The binder covered one face of the NifU C-terminal domain from a Hyphomicrobiales NIF system FeS cluster assembly protein, spanning a helix, the neighbouring strands and their loops. It was a 92-residue minibinder that made most of its contacts through its third and fourth helices.

Target sequence: MRQDQTFSKPASESERARIIAETLEALREKFRADGGDIALVSIDGPRVKVRLAGACVGCGAANETLGFVRKQLSLALGGGPVSVIPALDAEPA

Starting binder: DFSFEEFFRKYKKFYKKAPDNKKEYIKKAFDLMMKMFEKIEKRVKDKRKRKIYMWYITVIFNQFLDQYEDDPDEDAFKLLRDSFKDILKKIR

The predicted pose of the binder on its target:
């Protein structure tokens, strides 16, 4: 009954993607209460790309916010490496 | 706002306190980050974009340090290295 909840790693990549999306959606309520937002952009293996609204890109607060989100995703996935990277617009070098 | 001086100060404290068996990977990750800064400086001409990419590199590195406390060393380092490689593709 509890094997697939907070203590188990996802059984498939599809389940992993679902858990990531659901976790980020749950966090949106918290961010919106503070005048911001977070949206899932893409998942590429352990790298989860998100877009933060209401936070300044290049500020120290955004670093801490992204770290908090990473920790929440890690817990939801049963541990293991995961990173939360901010979406940069597709800007050529 | 974001301060590279504060960032490097925090890194030095973290490194000093790290167990000896973790210092090798932490140092490797730091050296990779410094190479990324150098490449961004060379390849990204727009001043605003350069600042954003350099900040972005520090986000990835901070998450590596955070993961290092929780996860196996090699998995965290691989994630960092692969993330930096993806950035290099974008700034080519």
């Amino acid at each position: 009954m509890r094997q697939d909840q907070t203590f188990s790693k996802p059984a498939s990549e599809s389940e992993r993607a679902r858990i990531i999306a659901e976790t980020l959606e749950a966090l949106r309520e918290k961010f919106r209460a503070d005048g911001g937002d977070i949206a899932l952009v893409s998942i590429d293996g352990p790298r989860v790309k998100v877009r933060l609204a209401g936070a300044c890109v290049g500020c120290g607060a955004a670093n801490e916010t992204l770290g908090f989100v990473r920790k929440q995703l890690s817990l939801a996935l049963g541990g293991g490496p995961v990173s939360v990277i901010p979406a940069l617009d597709a800007e050529p070098a | 706002d974001f301060s590279f001086e504060e960032f490097f100060r925090k890194y030095k404290k973290f490194y000093k306190k790290a167990p000896d068996n973790k210092k090798e990977y932490i140092k490797k990750a730091f050296d990779l980050m410094m190479k990324m800064f150098e490449k961004i400086e060379k390849r990204v001409k727009d001043k605003r974009k350069r600042k954003i990419y350099m900040w972005y590199i520090t986000v990835i590195f901070n998450q590596f340090l955070d993961q290092y406390e929780d996860d196996p060393d090699e998995d965290a380092f691989k994630l960092l290295r692969d993330s930096f490689k993806d950035i290099l593709k974008k700034i080519r």

All structures and binding effects here came from computation, not measurement. Each design was made from, and compared with, the best one so far, called the reference. Edits always refer to the binder.

## Design 1: F2Y, Y53R, D66E, S83W

Originally, F2 lay against target C59, Y53 against target L88, and D66 paired with target R70, while binder S83 grazed target R47 and S83. The combination was predicted to be strongly deleterious. Y2 added target G60, E66 kept the salt bridge, and W83 covered target R47, S83 and I85, but R53 hardly reached target L88. Unedited W55, D70 and L79 lost contacts, suggesting that the bulky tryptophan may have shifted the fit.

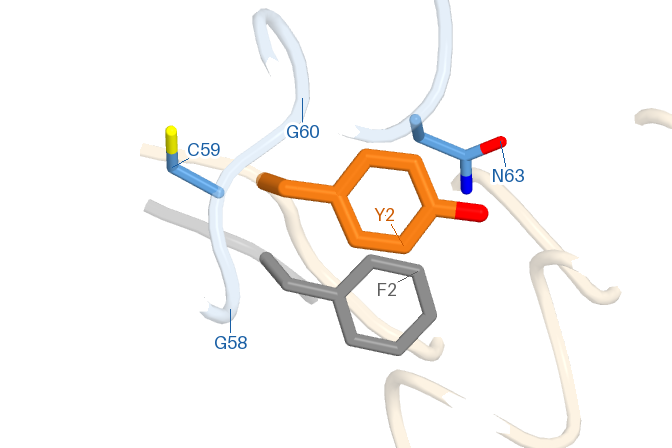
F2Y beside target G58, C59, G60 and N63, with the old side chain gray, the new one orange and target residues blue. The close-ups each come from a single predicted structure, whose polar contacts are dashed; the discussion ignores those that don't recur across predictions.

## Design 2: F2L, V59F, Q63K, L79I

F2 touched target C59, and V59 touched target L66. Q63 rested on target R70 and V84 and hydrogen-bonded to the V84 backbone, while L79 sat among target P46, R47 and P81 to S83. This design was predicted to bind much more weakly, and no reliable complex emerged. Lysine beside target R70 could have been repulsive, though no edit was isolated.

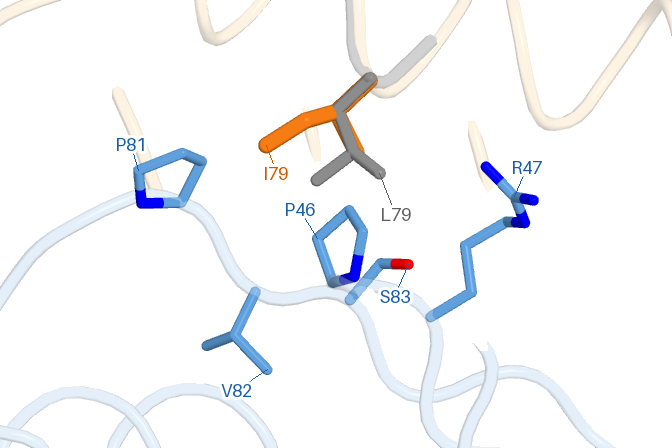
L79I, overlaid on the reference pose, with target P46, R47, P81, V82 and S83.

## Design 3: Q63L, L79K, D82N, K90Q

Q63 and L79 again held their central contacts, D82 brushed target R47, and K90 sat near the like-charged target K49. The predicted effect was severely deleterious, with the binder's placement uncertain. Leucine cannot make the glutamine's hydrogen bond, and K79 would bring charge into a largely nonpolar patch, so either might have contributed.

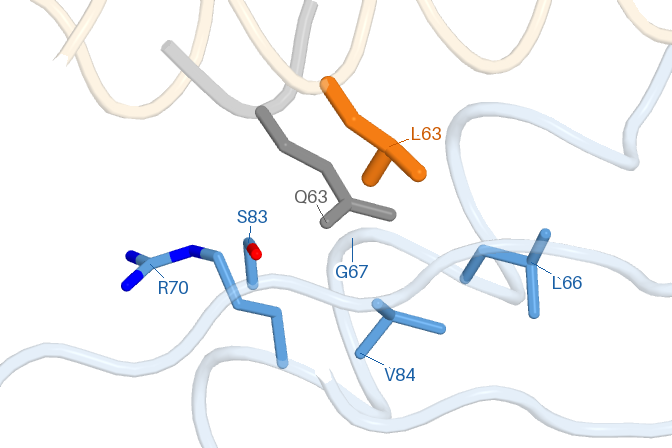
Q63L with target L66, G67, R70, S83 and V84.

## Design 4: Q63T, D82Y

These edits replaced the glutamine bonded to the target V84 backbone and the aspartate at the fringe of target R47. Far weaker binding was predicted. Y82 leaned on target R47, but T63 only skimmed target S83 and V84, and contacts shifted around binder F2, I52, W55 and Y56. Threonine was probably too short to reach the backbone.

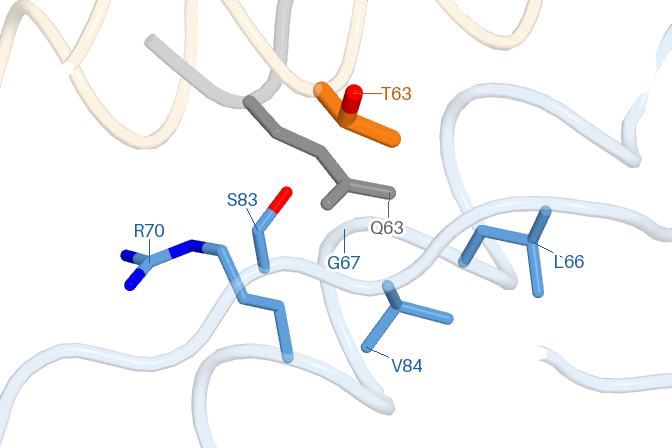
Q63T with target L66, G67, R70, S83 and V84.

## Design 5: W55F, Y56I, D70E, K90Y

W55 touched target V57, G58, L66 and P86 and hydrogen-bonded to the C59 backbone. Y56 covered target I85, P86 and L88, D70 paired with target R70 and K71, and K90 faced target K49. The set was predicted to be beneficial and became the reference.

F55 settled against target C59, A62 and N63, I56 kept target P86 and L88, and binder I60 picked up target I85. E70 retained the bridge to target R70. Y90 hydrogen-bonded to target K49 and packed against L88. Smaller hydrophobic groups and the removal of a charge repulsion plausibly helped, but the credit could not be divided.

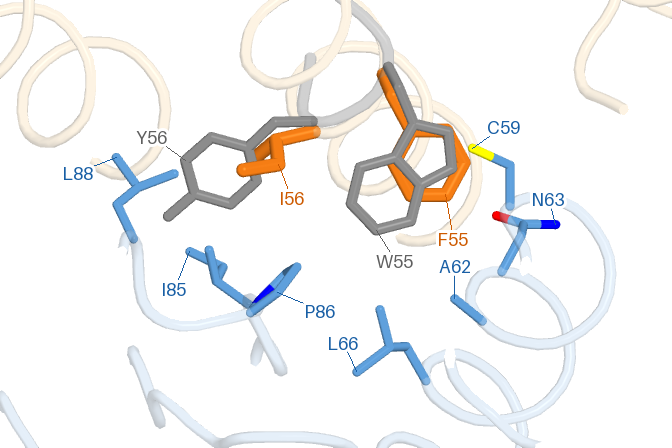
W55F and Y56I with target C59, A62, N63, L66, I85, P86 and L88.

## Design 6: F2L, F55M, D66R, E70N

In the new reference, F2 and F55 both touched target C59, D66 grazed target R70, and E70 paired with it. These edits were predicted to weaken binding greatly. L2 and N70 had no lasting contacts, and M55 and R66 made only glancing ones. Losing aromatic packing while removing two acids near a basic helix was a likely explanation.

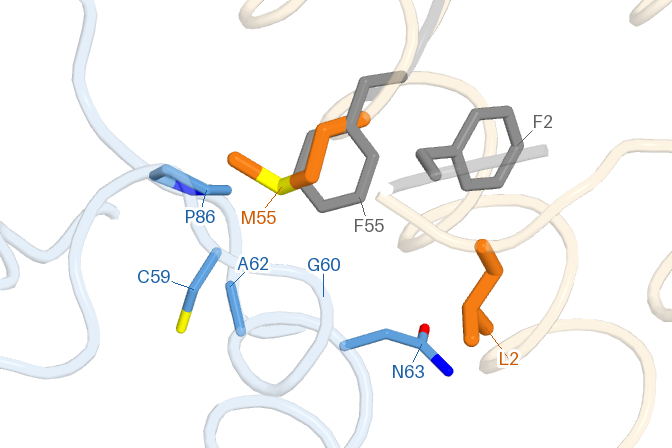
F55M and F2L with target C59, G60, A62, N63 and P86.

## Design 7: Q63N, E70D

Both Q63, bonded to the target V84 backbone, and E70, paired with target R70, were shortened by one carbon. The pair was predicted to be highly deleterious. Asparagine kept the backbone bond, but D70 paired with target K71 instead, and F55 left target C59. Side-chain reach may therefore have mattered even with the functional groups preserved.

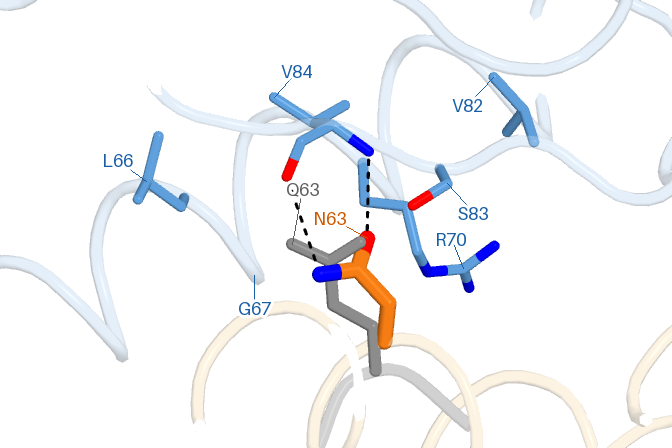
Q63N with target L66, G67, R70, V82, S83 and V84.

## Design 8: E70L, D86T, K89R, R92E

E70 bridged to target R70, D86 lay near the acidic target D44, R92 brushed target A93, and K89 had no regular partner. The design was predicted to bind far more weakly. T86 grazed target R47 and K49, and the other new residues made no stable contact. Binder D66 took up bridges to target R70 and K71, apparently without compensating for the lost glutamate.

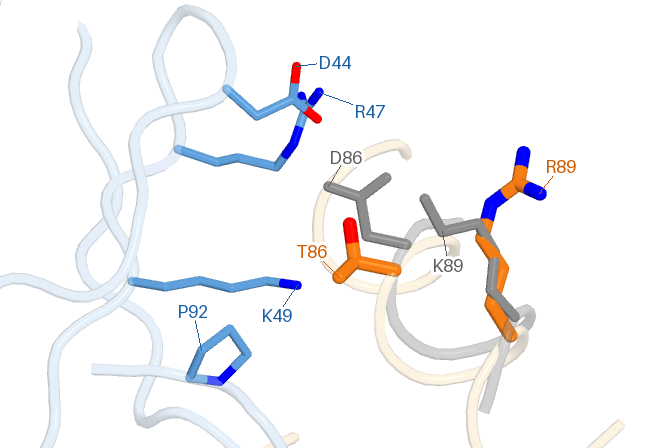
D86T and K89R with target D44, R47, K49 and P92.

## Design 9: Y53E, D75A

Y53 packed against target L88, and D75 against target P81. Replacing both was predicted to be neutral, so the reference stood. E53 had no steady partner, A75 scarcely met target P81, and Y90 lost its contacts. Binder I52 and F55 took over at target L88, which may have offset the losses.

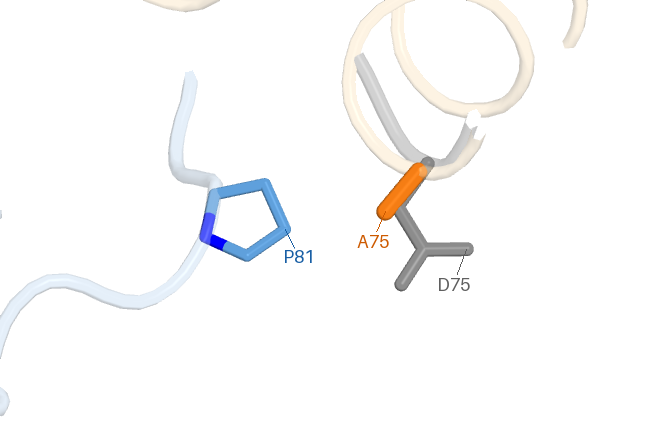
D75A with target P81.

## Design 10: Q67N, S83D

Q67 hydrogen-bonded to target R70 and the V82 backbone and touched P81. Binder S83 only skimmed target R47, S83 and I85. This design was predicted to bind more tightly, and both edits were carried forward.

N67 kept those interactions and added packing against target R70. D83 formed a salt bridge with target R47 and a hydrogen bond to target S83. Binder Q63 regained packing on target V84, and E70 now also reached target K71. Better polar complementarity probably helped, although neither edit was tested alone.

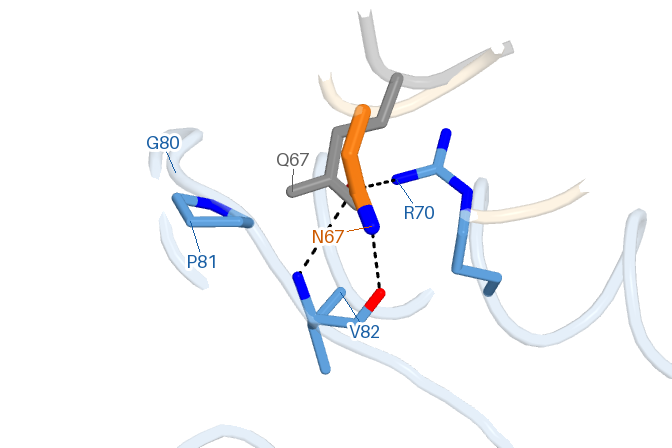
Q67N with target R70, G80, P81 and V82.

## Design 11: I60L, D83V

I60 touched target I85, and D83 bonded to target R47 and S83. Predicted binding was essentially unchanged, and the edits were not kept. L60 stayed on target I85, while V83 packed against target R47 and I85. Nonpolar contact seemingly could stand in for the aspartate's salt bridge.

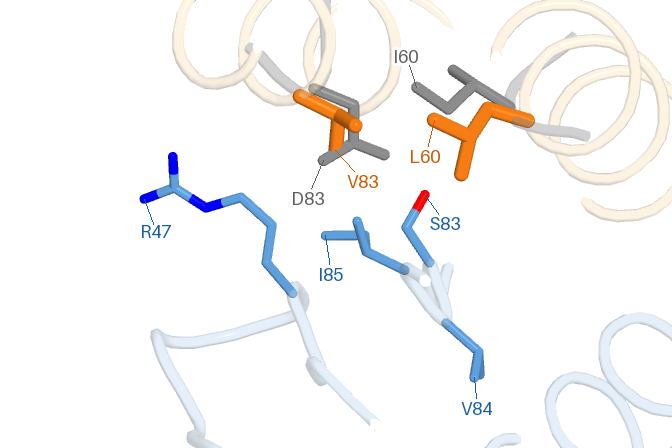
D83V and I60L with target R47, S83, V84 and I85.

## Design 12: Y53F, Q63H, E70Q, D83A

Y53 touched target L88, Q63 held the target V84 backbone, E70 paired with target R70 and K71, and D83 with target R47. The change was predicted to be very deleterious, and no dependable pose was found. Since positions 53 and 83 had tolerated other substitutions, suspicion fell mainly on 63 and 70.

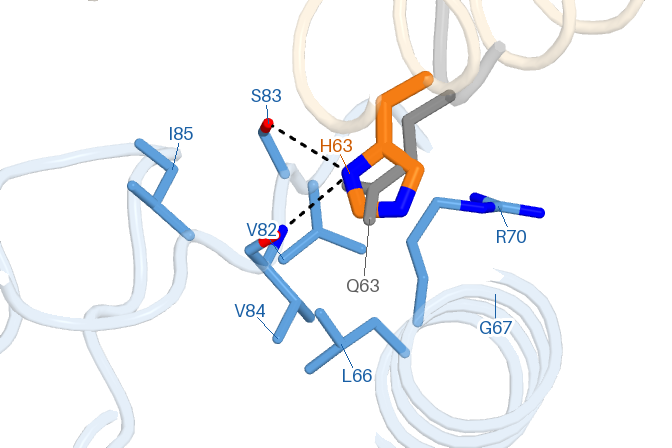
Q63H with target L66, G67, R70, V82, S83, V84 and I85.

## Design 13: D1S, Y68F

Neither D1 nor Y68 had a consistent target contact. The edits were predicted to be neutral and were left behind. S1 just brushed target G60 and F68 stayed clear, as expected for positions outside the main interface.

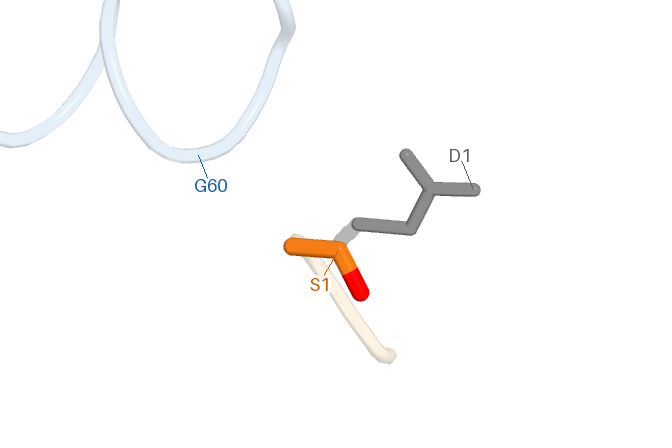
D1S with target G60.

## Design 14: I56A, D66S

I56 packed against target P86 and L88, while D66 grazed target R70. Weaker binding was predicted. A56 kept only target P86, and S66 skimmed target K71. F55 also slipped from target C59 to G58, and E70 lost its bridge to target K71. Alanine may have been too small to maintain the seating, or the missing acid may have mattered.

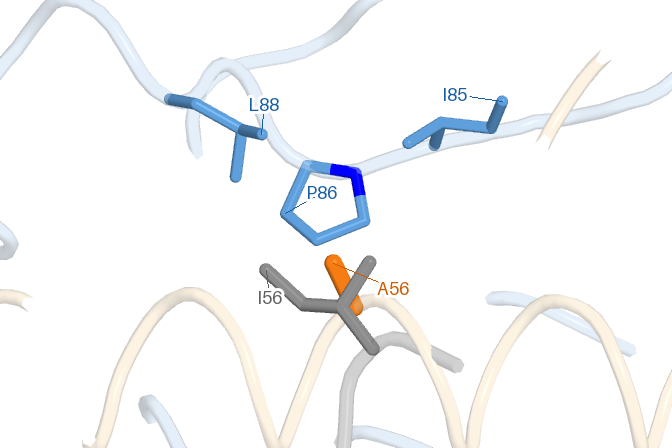
I56A with target I85, P86 and L88.

## Design 15: F2S, V59N, Q63W, Y90N

F2 brushed target C59, V59 touched target L66, Q63 bonded to the target V84 backbone, and Y90 lay on target L88. The design was predicted to bind much more weakly and could not be placed with confidence. Three hydrophobic residues had turned polar, and tryptophan probably crowded the glutamine's site.

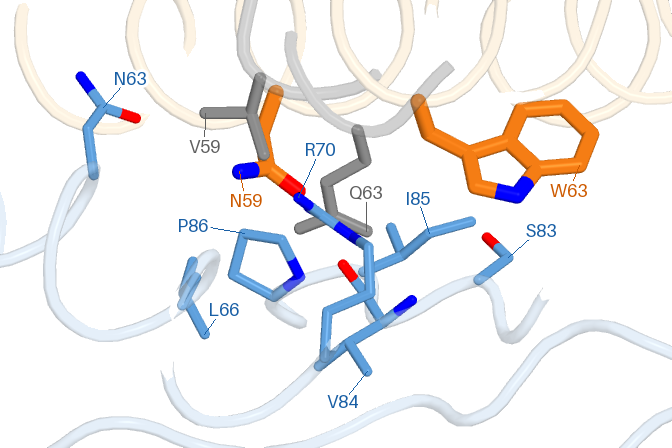
Q63W and V59N with target N63, L66, R70, S83, V84, I85 and P86.

## Design 16: F55L, I60F, E70A, I87L

F55 covered target C59, A62 and N63, I60 met target I85, E70 bridged target R70 and K71, and I87 grazed target L88. A strongly deleterious effect was predicted. F60 added target P86 and L87 changed little, but L55 touched only target G58 and A70 had no partner. The lost ring and salt bridges were the likeliest causes.

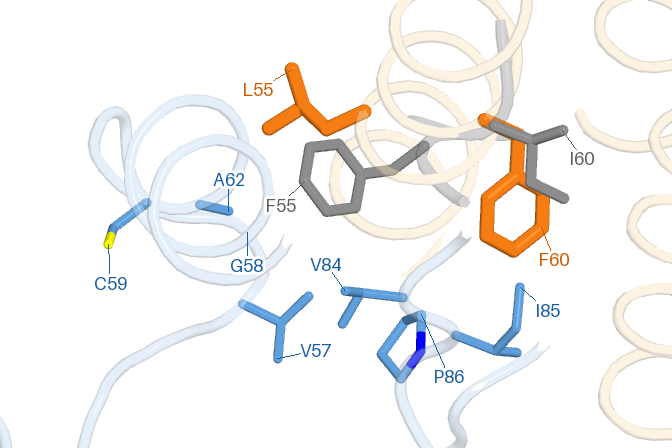
F55L and I60F with target V57, G58, C59, A62, V84, I85 and P86.

## Design 17: D1S, K22D, F30Y, I56T

Of the four original residues, only I56 made steady contacts, with target P86 and L88. The outcome was predicted to be neutral, leaving the reference in place. S1 grazed target G60, D22 and Y30 stayed away, and T56 lightly touched target I85, P86 and L88. Threonine's branched shape may have sufficed, so tight packing here seemed unnecessary.

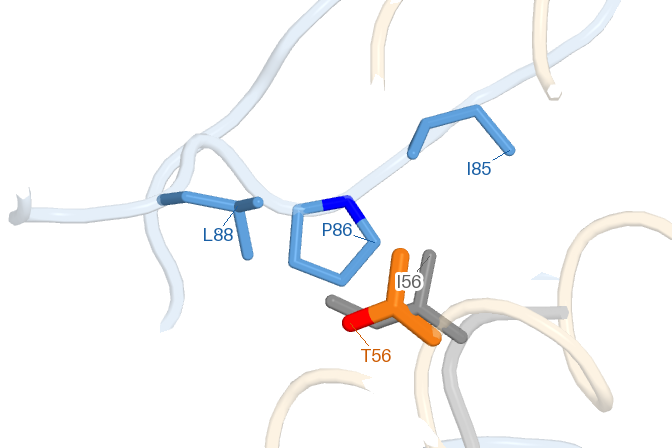
I56T with target I85, P86 and L88.

## What the predictions favored

Design 10 was the best overall, carrying W55F, Y56I, Q67N, D70E, S83D and K90Y. Its modelled interface was confident, and it was predicted to bind far more tightly than the starting binder.

Final binder: DFSFEEFFRKYKKFYKKAPDNKKEYIKKAFDLMMKMFEKIEKRVKDKRKRKIYMFIITVIFNQFLDNYEEDPDEDAFKLLRDDFKDILKYIR

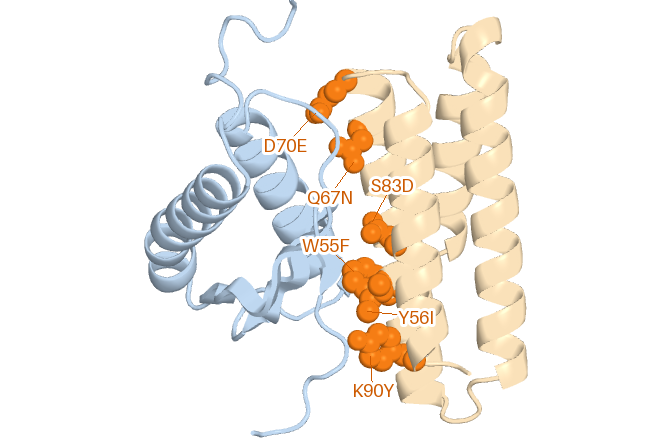
The final complex, with the target pale blue, the binder pale orange and side chains that differ from the start as orange spheres.

The predictions favored a polar core on the binder's third helix: Q63 and N67 bonded to the target V84 and V82 backbone, and E70 faced target R70 and K71. Every design that replaced Q63 or E70 was predicted to be far weaker, although each carried other edits.

Around that core, they favored hydrophobic contacts from F55 near target C59 and A62, V59 on target L66, and L79 by target P46 and P81. A branched residue suited position 56, and isoleucine or leucine suited 60. Near target R47 and K49, the best design used D83, D86 and an uncharged Y90, though valine also served at 83. Positions 53 and 75 were forgiving.

The changes to avoid were altering the length or chemistry at 63 and 70, removing the ring at 55, and adding positive charge opposite the target's basic residues.